# Mutating a minibinder against a DUF3783 domain-containing protein

An isoleucine flanked by two arginines on an exposed β-strand marks the site studied here. The target was a DUF3783 domain-containing protein from unclassified Oscillospiraceae, possibly a single domain of it, and the binder was a 70-residue miniprotein. Every structure and outcome described here was computed, not measured.

Target sequence: MAAGEVVLMYRLEGDRGRKLKMIFVQNGLRIRQIPREEYNQPIGALAGIKEIPRVEEVYDGDELAEEMLVFRGVYGKRLDLLLAQMRKNKVAVNLKAILTEHNVGWSGLQLYEELKKEHEQMHS

Starting binder sequence: DYVEVTVRRSKKLRKKIKELSKEYGFAISELLDDDEDDPNGEQTYYFAPALNAKTLAMTPEEFKEFIKSQ

This is the structural model for those sequences.
């Protein structure tokens, strides 16, 4: 099992989520399913980075309109192969990000909004 | 399909699970949760057939029972 490889799963609790978990297990990723109440938490805290504190507030707003994945410690060819496996199994997810020093403190909500803006700009 | 089992944390068991996955040709991963550093906590493991596994292996149910017996 590769240490430090994590995937955070947002709005993926149904059949698609189950199929994705199968793929992530086969690739040795540690998995965290993110409940709606934690959408306001920093992605770094959810991914196990101890230096990033959780916030006290509990999110009670709307569900995300779209599925999202956040990867920690998965890069380059390994990430490419993982994404190809997802496509082969018909469970591709549009909104995906890698956890970085730039976004480690962003909430899932903030990341979601940024990914949506980027996606919409590509479809003008 | 994957199989899920939850057991008390043990570094010895974790090492054994990795050895078994190599011997029997199954894939493993872990649930990430907030009590990872608690030695009295529990660890959830996930098991699946490895992408290229062709060996004779325990069924997921047999493996789950073996792990729980530890």
């Amino acid at each position: 099992m590769a240490a430090g490889e994590v995937v955070l799963m947002y709005r993926l609790e149904g059949d698609r989520g189950r199929k994705l978990k199968m793929i992530f297990v086969q690739n040795g990723l540690r998995i965290r399913q993110i409940p709606r109440e934690e959408y306001n938490q920093p992605i770094g805290a959810l991914a196990g980075i101890k230096e990033i504190p959780r916030v006290e507030e509990v999110y009670d707003g709307d569900e995300l309109a779209e599925e999202m994945l956040v990867f920690r410690g998965v890069y380059g060819k390994r990430l490419d192969l993982l994404l190809a496996q997802m496509r082969k199994n018909k469970v591709a997810v549009n909104l995906k990000a890698i956890l970085t020093e730039h976004n480690v403190g962003w909430s899932g909500l903030q990341l979601y909004e940024e990914l949506k803006k980027e996606h919409e700009q590509m479809h003008s | 399909d994957y199989v899920e089992v939850t057991v008390r944390r043990s570094k010895k068991l974790r090492k054994k699970i990795k050895e078994l996955s190599k011997e029997y040709g199954f894939a493993i991963s872990e649930l990430l949760d907030d009590d990872e550093d608690d030695p009295n906590g529990e660890q959830t493991y996930y098991f699946a057939p490895a992408l290229n596994a062709k060996t004779l292996a325990m069924t997921p149910e047999e493996f789950k029972e073996f792990i729980k017996s530890q």

Initially, the binder's second strand paired with target Ile31, its acidic loop faced target Arg30, Arg32, Lys50 and Arg54, and its N-terminus and third strand met the target helix spanning Arg18 to Gln26. Below, mutated residues belong to the binder and their contact partners to the target. Each trial was built on and compared with the current lead, at first the starting design.

## Trial 1: Y2H/K18R/D34N/P49E

Tyr2 had rested against Arg18, Lys21 and Met22, Lys18 had grazed Met1, Asp34 had formed salt bridges with Arg32 and Arg54, and Pro49 had contacted Met22 and Gln26. Predicted affinity fell sharply. No reliable pose emerged, although lost charge pairing may have contributed.

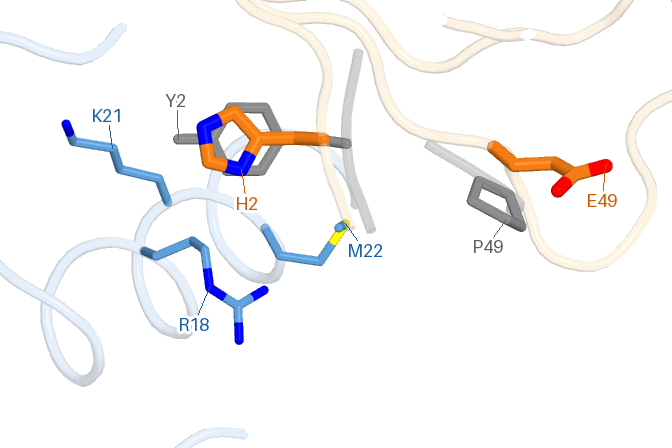
Y2H/P49E near target Arg18, Lys21 and Met22, with old side chains gray, new ones orange and target residues blue. These views use one predicted model apiece and draw its polar contacts as dashes; only those that persist from model to model count as bonds in the text.

## Trial 2: D1V/S29K/D37E/A48Y

Asp1 and Asp37 had paired with Arg18 and Lys50, respectively, while Ser29 lay against Val25 and Gly28, and Ala48 against Met22 and Val25. The variant was far less likely to bind, by the model. Its placement was uncertain; larger side chains may have crowded the target helix.

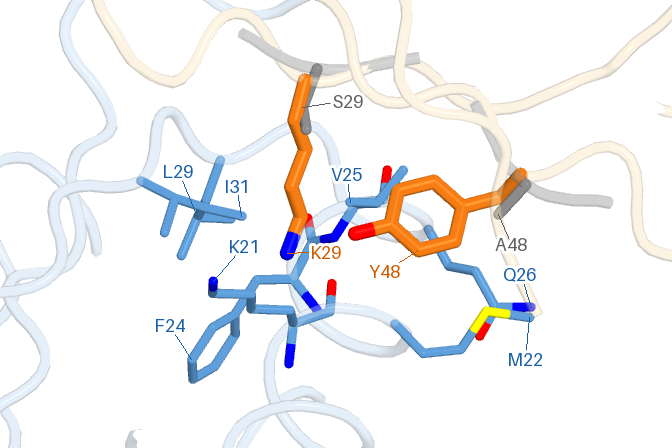
S29K/A48Y overlaid on the earlier pose, beside target Met22, Val25 and Gln26.

## Trial 3: I28V/E30P/D34E/D37N

Ile28 had skimmed Val25 and Gly28, Glu30 had made backbone hydrogen bonds with Ile31, and Asp34 and Asp37 had engaged Arg32, Arg54 and Lys50. The combination underperformed in silico and could not be placed with confidence. Proline lacks a backbone NH, so it may have disrupted strand pairing.

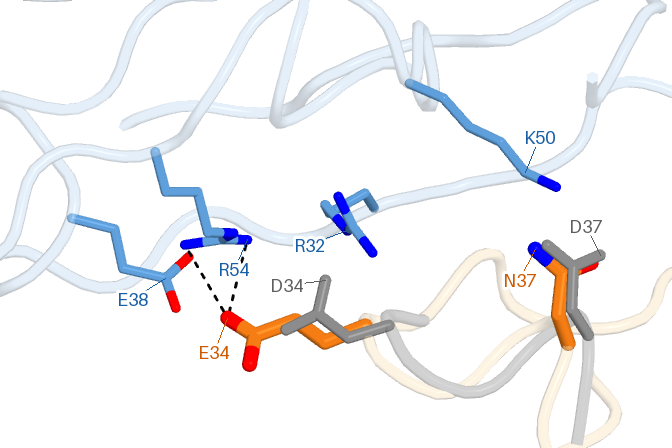
D34E/D37N near target Arg32, Glu38, Lys50 and Arg54.

## Trial 4: D1V/A27S/L32I/D33G

Asp1 had paired with Arg18, Ala27 had touched Gln26, and Asp33 had brushed Arg32. Leu32 had nestled among Val6, Arg30, Arg32 and Ala47 while bonding to the Ile31 backbone. The changes were computed to be strongly unfavorable. Without a dependable pose, the cause remained open.

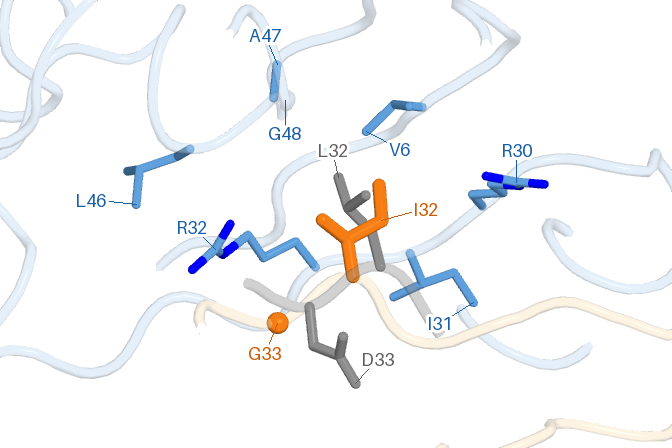
L32I/D33G near target Val6, Ile31, Arg32 and Ala47.

## Trial 5: Y2Q/E30V/D34H/E36W

Tyr2 had covered the target helix, Glu30 had lain along Arg30 and Ile31, Asp34 had paired with Arg32 and Arg54, and Glu36 with Arg30. The variant was expected to be a much weaker binder. No convincing complex formed, plausibly because so much negative charge was removed opposite a basic surface.

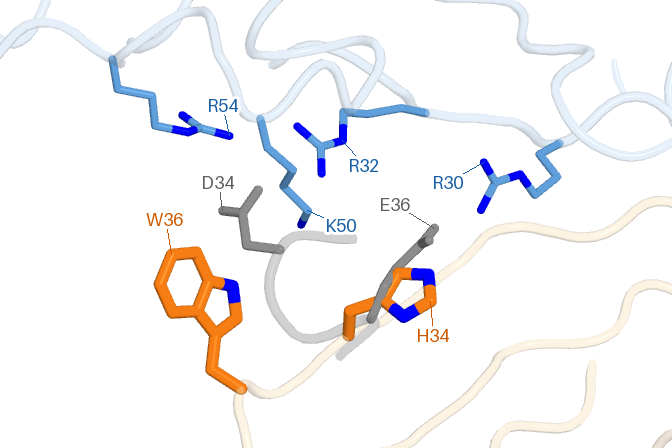
E36W/D34H overlaid on the earlier pose, beside target Arg30, Arg32, Lys50 and Arg54.

## Trial 6: E36L

Glu36 had formed a salt bridge with Arg30. With leucine in its place, predicted affinity fell. Leu36 found no lasting partner, binder Arg14 now sat near the like-charged target Arg30, and binder Asp1 lost its bridge to target Arg18. The carboxylate had probably helped offset the site's positive charge.

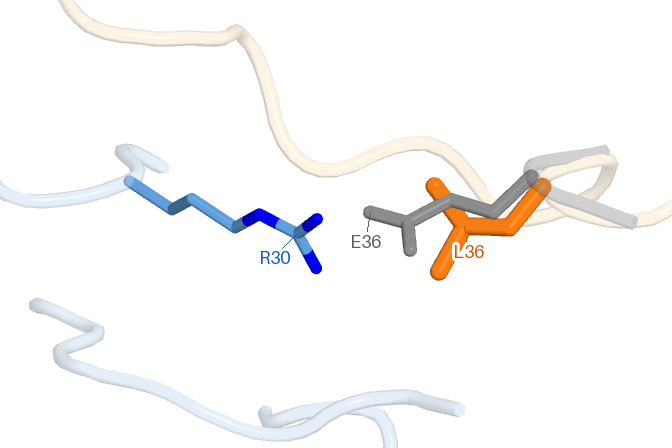
E36L near target Arg30.

## Trial 7: S29W/D33T/Y46F/L51F

Ser29 had lain against Val25 and Gly28 and hydrogen-bonded to the Leu29 backbone, and Asp33 had grazed Arg32. Tyr46 had contacted Val25 and Ile31, and Leu51 had touched Gln26. By the model, this variant was less likely to bind. Its pose was unresolved, though tryptophan may have been too large for the serine's space.

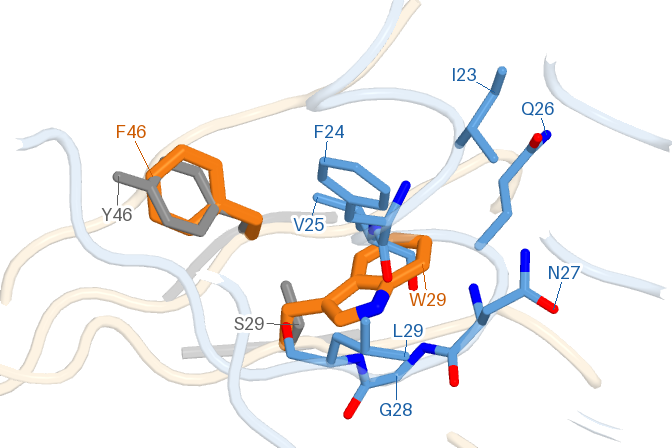
S29W/Y46F overlaid on the earlier pose, beside target Val25, Gly28 and Leu29.

## Trial 8: L51N

Leu51, in the loop after the third strand, had leaned on Gln26. The asparagine variant outperformed the starting design by a wide margin in silico and became the current lead. Asn51 kept the contact and added a hydrogen bond to Gln26. An amide probably suited this polar partner better than a hydrocarbon did.

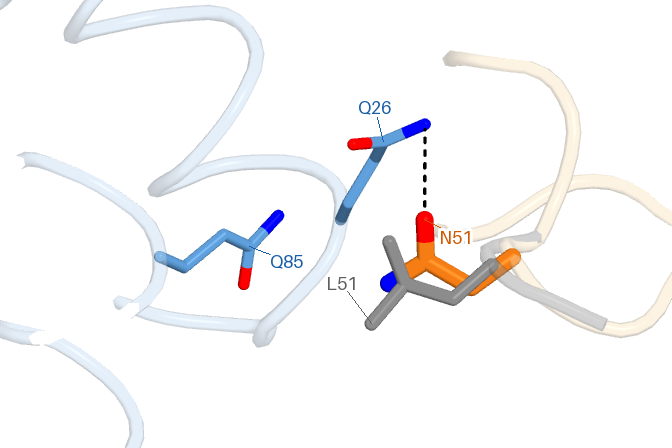
L51N near target Gln26 and Gln85.

## Trial 9: E30R

Glu30 had paired through its backbone with Ile31. Reversing its charge was computed to be highly unfavorable. The pairing survived, and binder Leu31 gained a backbone hydrogen bond to target Arg30, but the new arginine lay against that same positive residue. Repulsion was the likely cost, and binder Tyr46 and Ala48 also lost touch with target Lys21 and Met22, respectively.

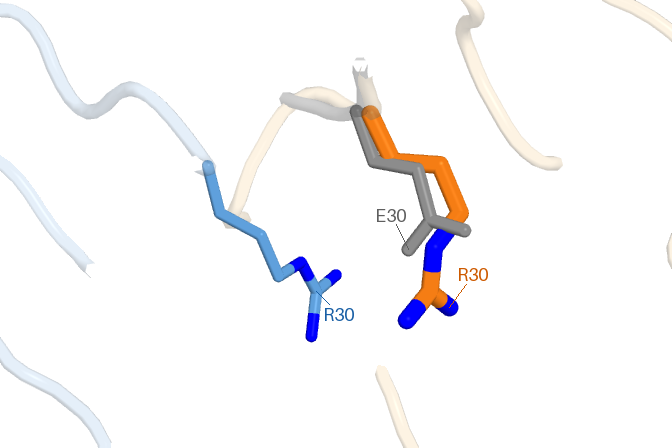
Binder mutation E30R beside target Arg30.

## Trial 10: R14H/K18V/D34E/N51V

Arg14 and Lys18, in the binder's first helix, had no persistent partners. Asp34 had bridged Arg32 and Arg54 near the acidic Glu38, and Asn51 had bonded to Gln26. Predicted affinity dropped steeply. Glu34 kept Arg54 but lost Arg32, and Val51 left Gln26; either loss could have contributed.

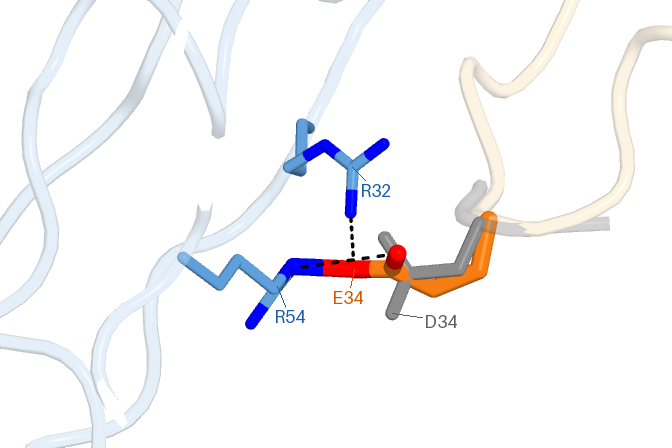
D34E near target Arg32 and Arg54.

## Trial 11: D1E/S29A/E30P/L32D

Asp1 had only brushed Met22, Ser29 had rested on Val25 and Gly28, and Glu30 and Leu32 had paired with Ile31, the leucine also contacting Val6, Arg32 and Ala47. A far weaker binder was expected, and no trustworthy pose was found. Proline in the strand or a charge beside Val6 and Ala47 could have been responsible.

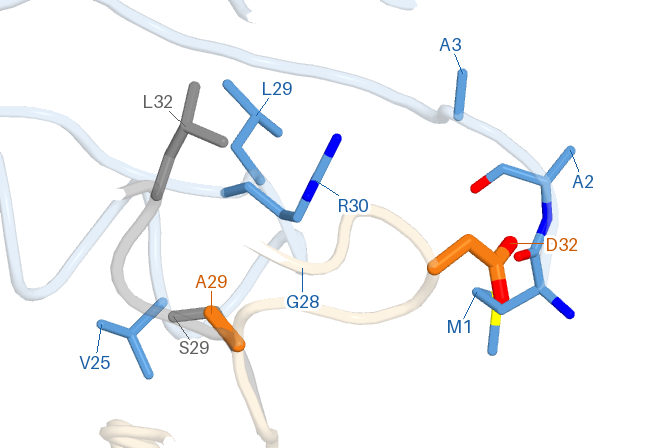
L32D/S29A overlaid on the earlier pose, with target Val25, Gly28 and Arg30.

## Trial 12: K18Y/E30Q/D33A/N51L

Lys18 had no regular partner, Glu30 had paired with Ile31, Asp33 had skimmed Arg32, and Asn51 had bonded to Gln26. The variant underperformed badly in silico. Gln30 only grazed Arg30 and Ile31, and Leu51 touched Gln26 without a hydrogen bond, suggesting looser attachment at both strand and helix.

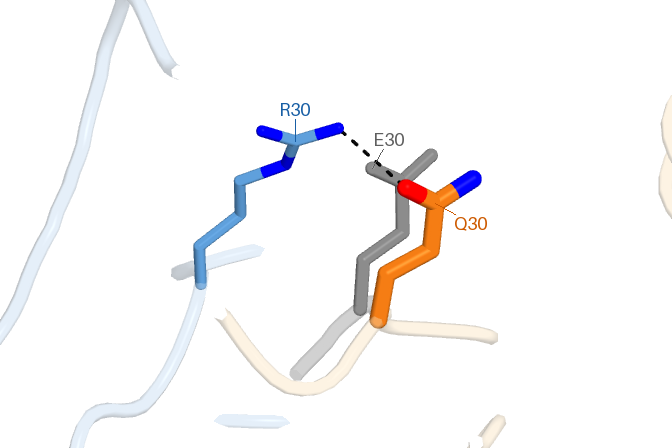
E30Q near target Arg30.

## Trial 13: A27R/I28M/E36R/Y46V

Ala27 had touched Gln26, Ile28 had grazed Val25 and Gly28, Glu36 had bridged Arg30 and Lys50, and Tyr46 had spanned Lys21, Val25 and Ile31. The set was computed to be unfavorable. Arg27 and Arg36 bonded to the backbones of Gln26 and Gly48, respectively, but Arg36 faced the positive Lys50 and Val46 retained only Val25. These costs apparently outweighed the gains.

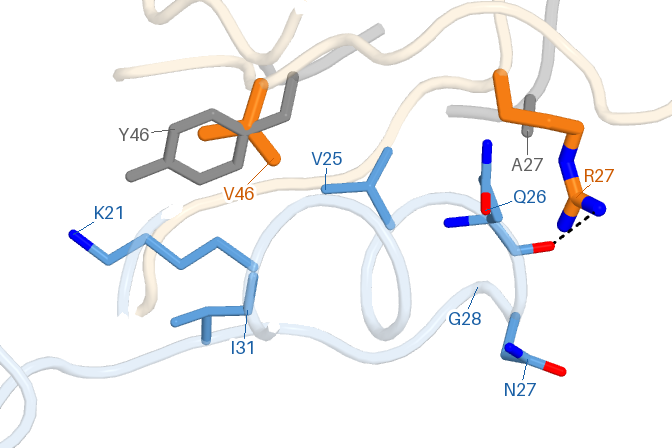
A27R/Y46V near target Lys21, Val25, Gln26 and Ile31.

## Trial 14: R14Q

Arg14 had made no sustained contact with the target. With glutamine there, the design was much less likely to bind, by the model. Gln14 was equally detached, while binder Tyr46 and Asn51 lost packing against target Lys21 and Gln26, respectively. Local contacts did not explain this distant effect.

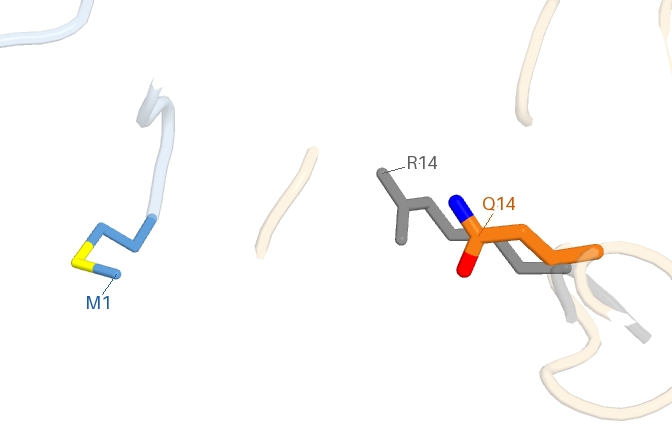
R14Q with target Met1.

## Trial 15: Y2F/A27V/E30G/D37Q

Tyr2 had lain across Arg18, Lys21 and Met22, Ala27 against Gln26, Glu30 along Ile31, and Asp37 opposite Lys50. Predicted affinity fell substantially, and the binder's position was uncertain. Glycine may have loosened the pairing strand, and glutamine could not form a salt bridge.

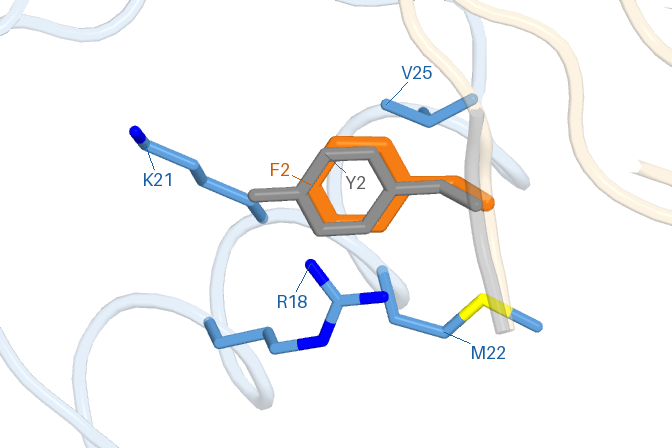
Y2F near target Arg18, Lys21, Met22 and Val25.

## Trial 16: Y2L

The Tyr2 ring had covered Arg18, Lys21 and Met22. The leucine variant was expected to be a weaker binder. Leu2 kept Arg18 and Lys21 and gained a backbone hydrogen bond to Arg18, but no longer reached Met22. A broad ring probably covered this surface better.

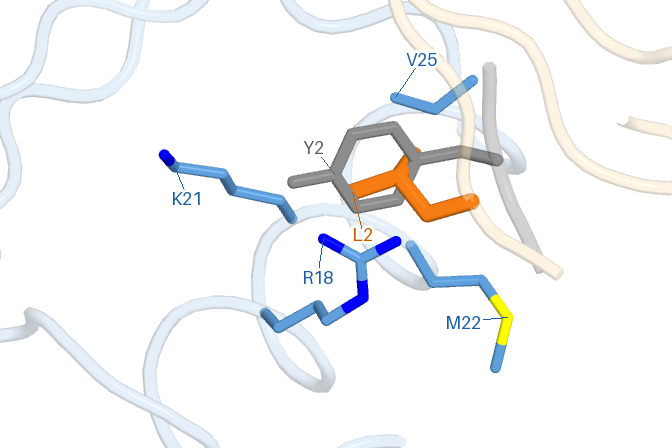
Y2L near target Arg18, Lys21, Met22 and Val25.

## Trial 17: Y2F/R14K/I28M/S29A

Tyr2 had contacted Arg18, Lys21 and Met22, Arg14 had no steady partner, and Ile28 and, more closely, Ser29 had bordered Val25 and Gly28. Predicted affinity rose, and this variant became the current lead. Phe2, Met28 and Ala29 preserved their predecessors' contacts, and Lys14 grazed Met1. Binder Leu32 gained target Arg30, while binder Ala48 lost target Val25. These small shifts did not explain the gain, and no individual mutation could be credited.

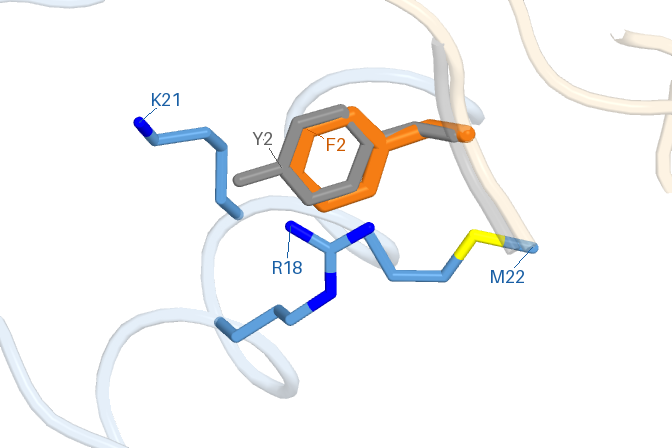
Y2F beside target Arg18, Lys21 and Met22.

## Trial 18: N51L

In the current lead, Asn51 had rested on Gln26 without a steady hydrogen bond. Restoring leucine was computed to be very unfavorable. Leu51 made no lasting contact, and binder Leu32 lost a backbone hydrogen bond to target Arg32. Polarity again appeared to suit position 51, even without a persistent bond.

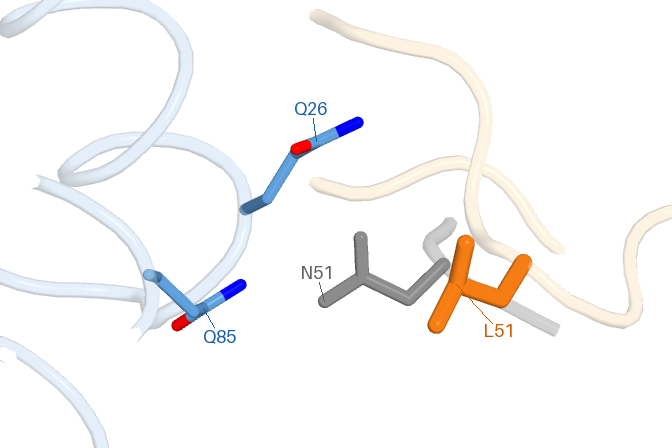
N51L near target Gln26 and Gln85.

## Trial 19: K14G/A27G/L32Y/F47L

Lys14 and Phe47 had brushed Met1 and Val25, respectively, Ala27 had touched Gln26, and Leu32 had sat among Val6, Arg30, Arg32 and Ala47. The variant underperformed markedly in silico. Tyr32 additionally reached Gly48, but Gly27 left Gln26 and binder Glu36 lost target Lys50. The larger ring may have displaced the acidic loop, or the glycines may have loosened the fold.

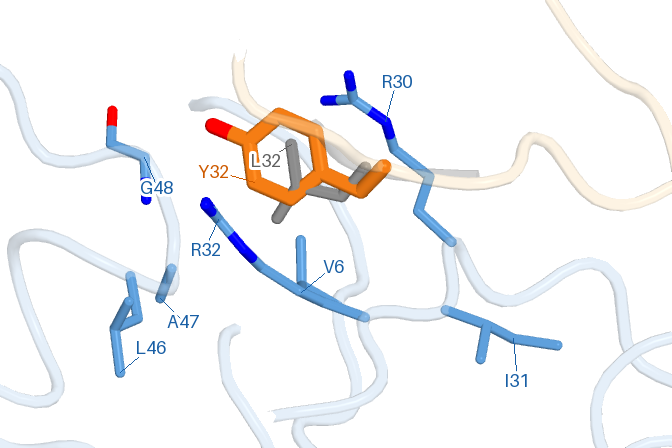
L32Y near target Val6, Arg30, Arg32, Ala47 and Gly48.

## The final design and what the predictions favored

The best design came from trial 17 and carried Y2F/R14K/I28M/S29A/L51N. It was expected to be a much stronger binder than the start, with a confidently modelled interface.

Final binder sequence: DFVEVTVRRSKKLKKKIKELSKEYGFAMAELLDDDEDDPNGEQTYYFAPANNAKTLAMTPEEFKEFIKSQ

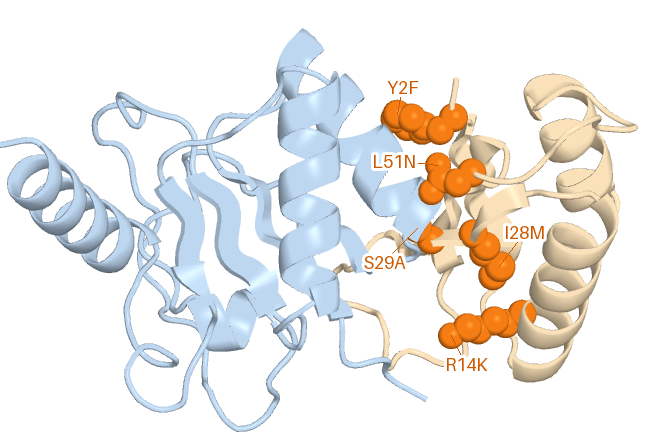
The final complex, with the target pale blue, the binder pale orange and side chains differing from the start as orange spheres.

The predictions favored a binder that paired with target Ile31 through the backbones of Glu30 and Leu32, with the leucine seated by target Val6 and Ala47. Acidic side chains at binder positions 30, 34, 36 and 37 complemented target Arg30, Arg32, Lys50 and Arg54. Along the target helix, the favored arrangement placed an aromatic ring at binder position 2 over Met22, Tyr46 and small residues at positions 29 and 48 near Met22 and Val25, and Asn51 beside Gln26. Binder position 14 fared best with a basic residue, for unclear reasons.

Single mutations argued against arginine at binder position 30, glutamine at 14, and leucine at 2, 36 or 51. Proline or glycine in the pairing strand and bulky residues at 29, 32 or 48 also looked worth avoiding, although these were tested only alongside other changes.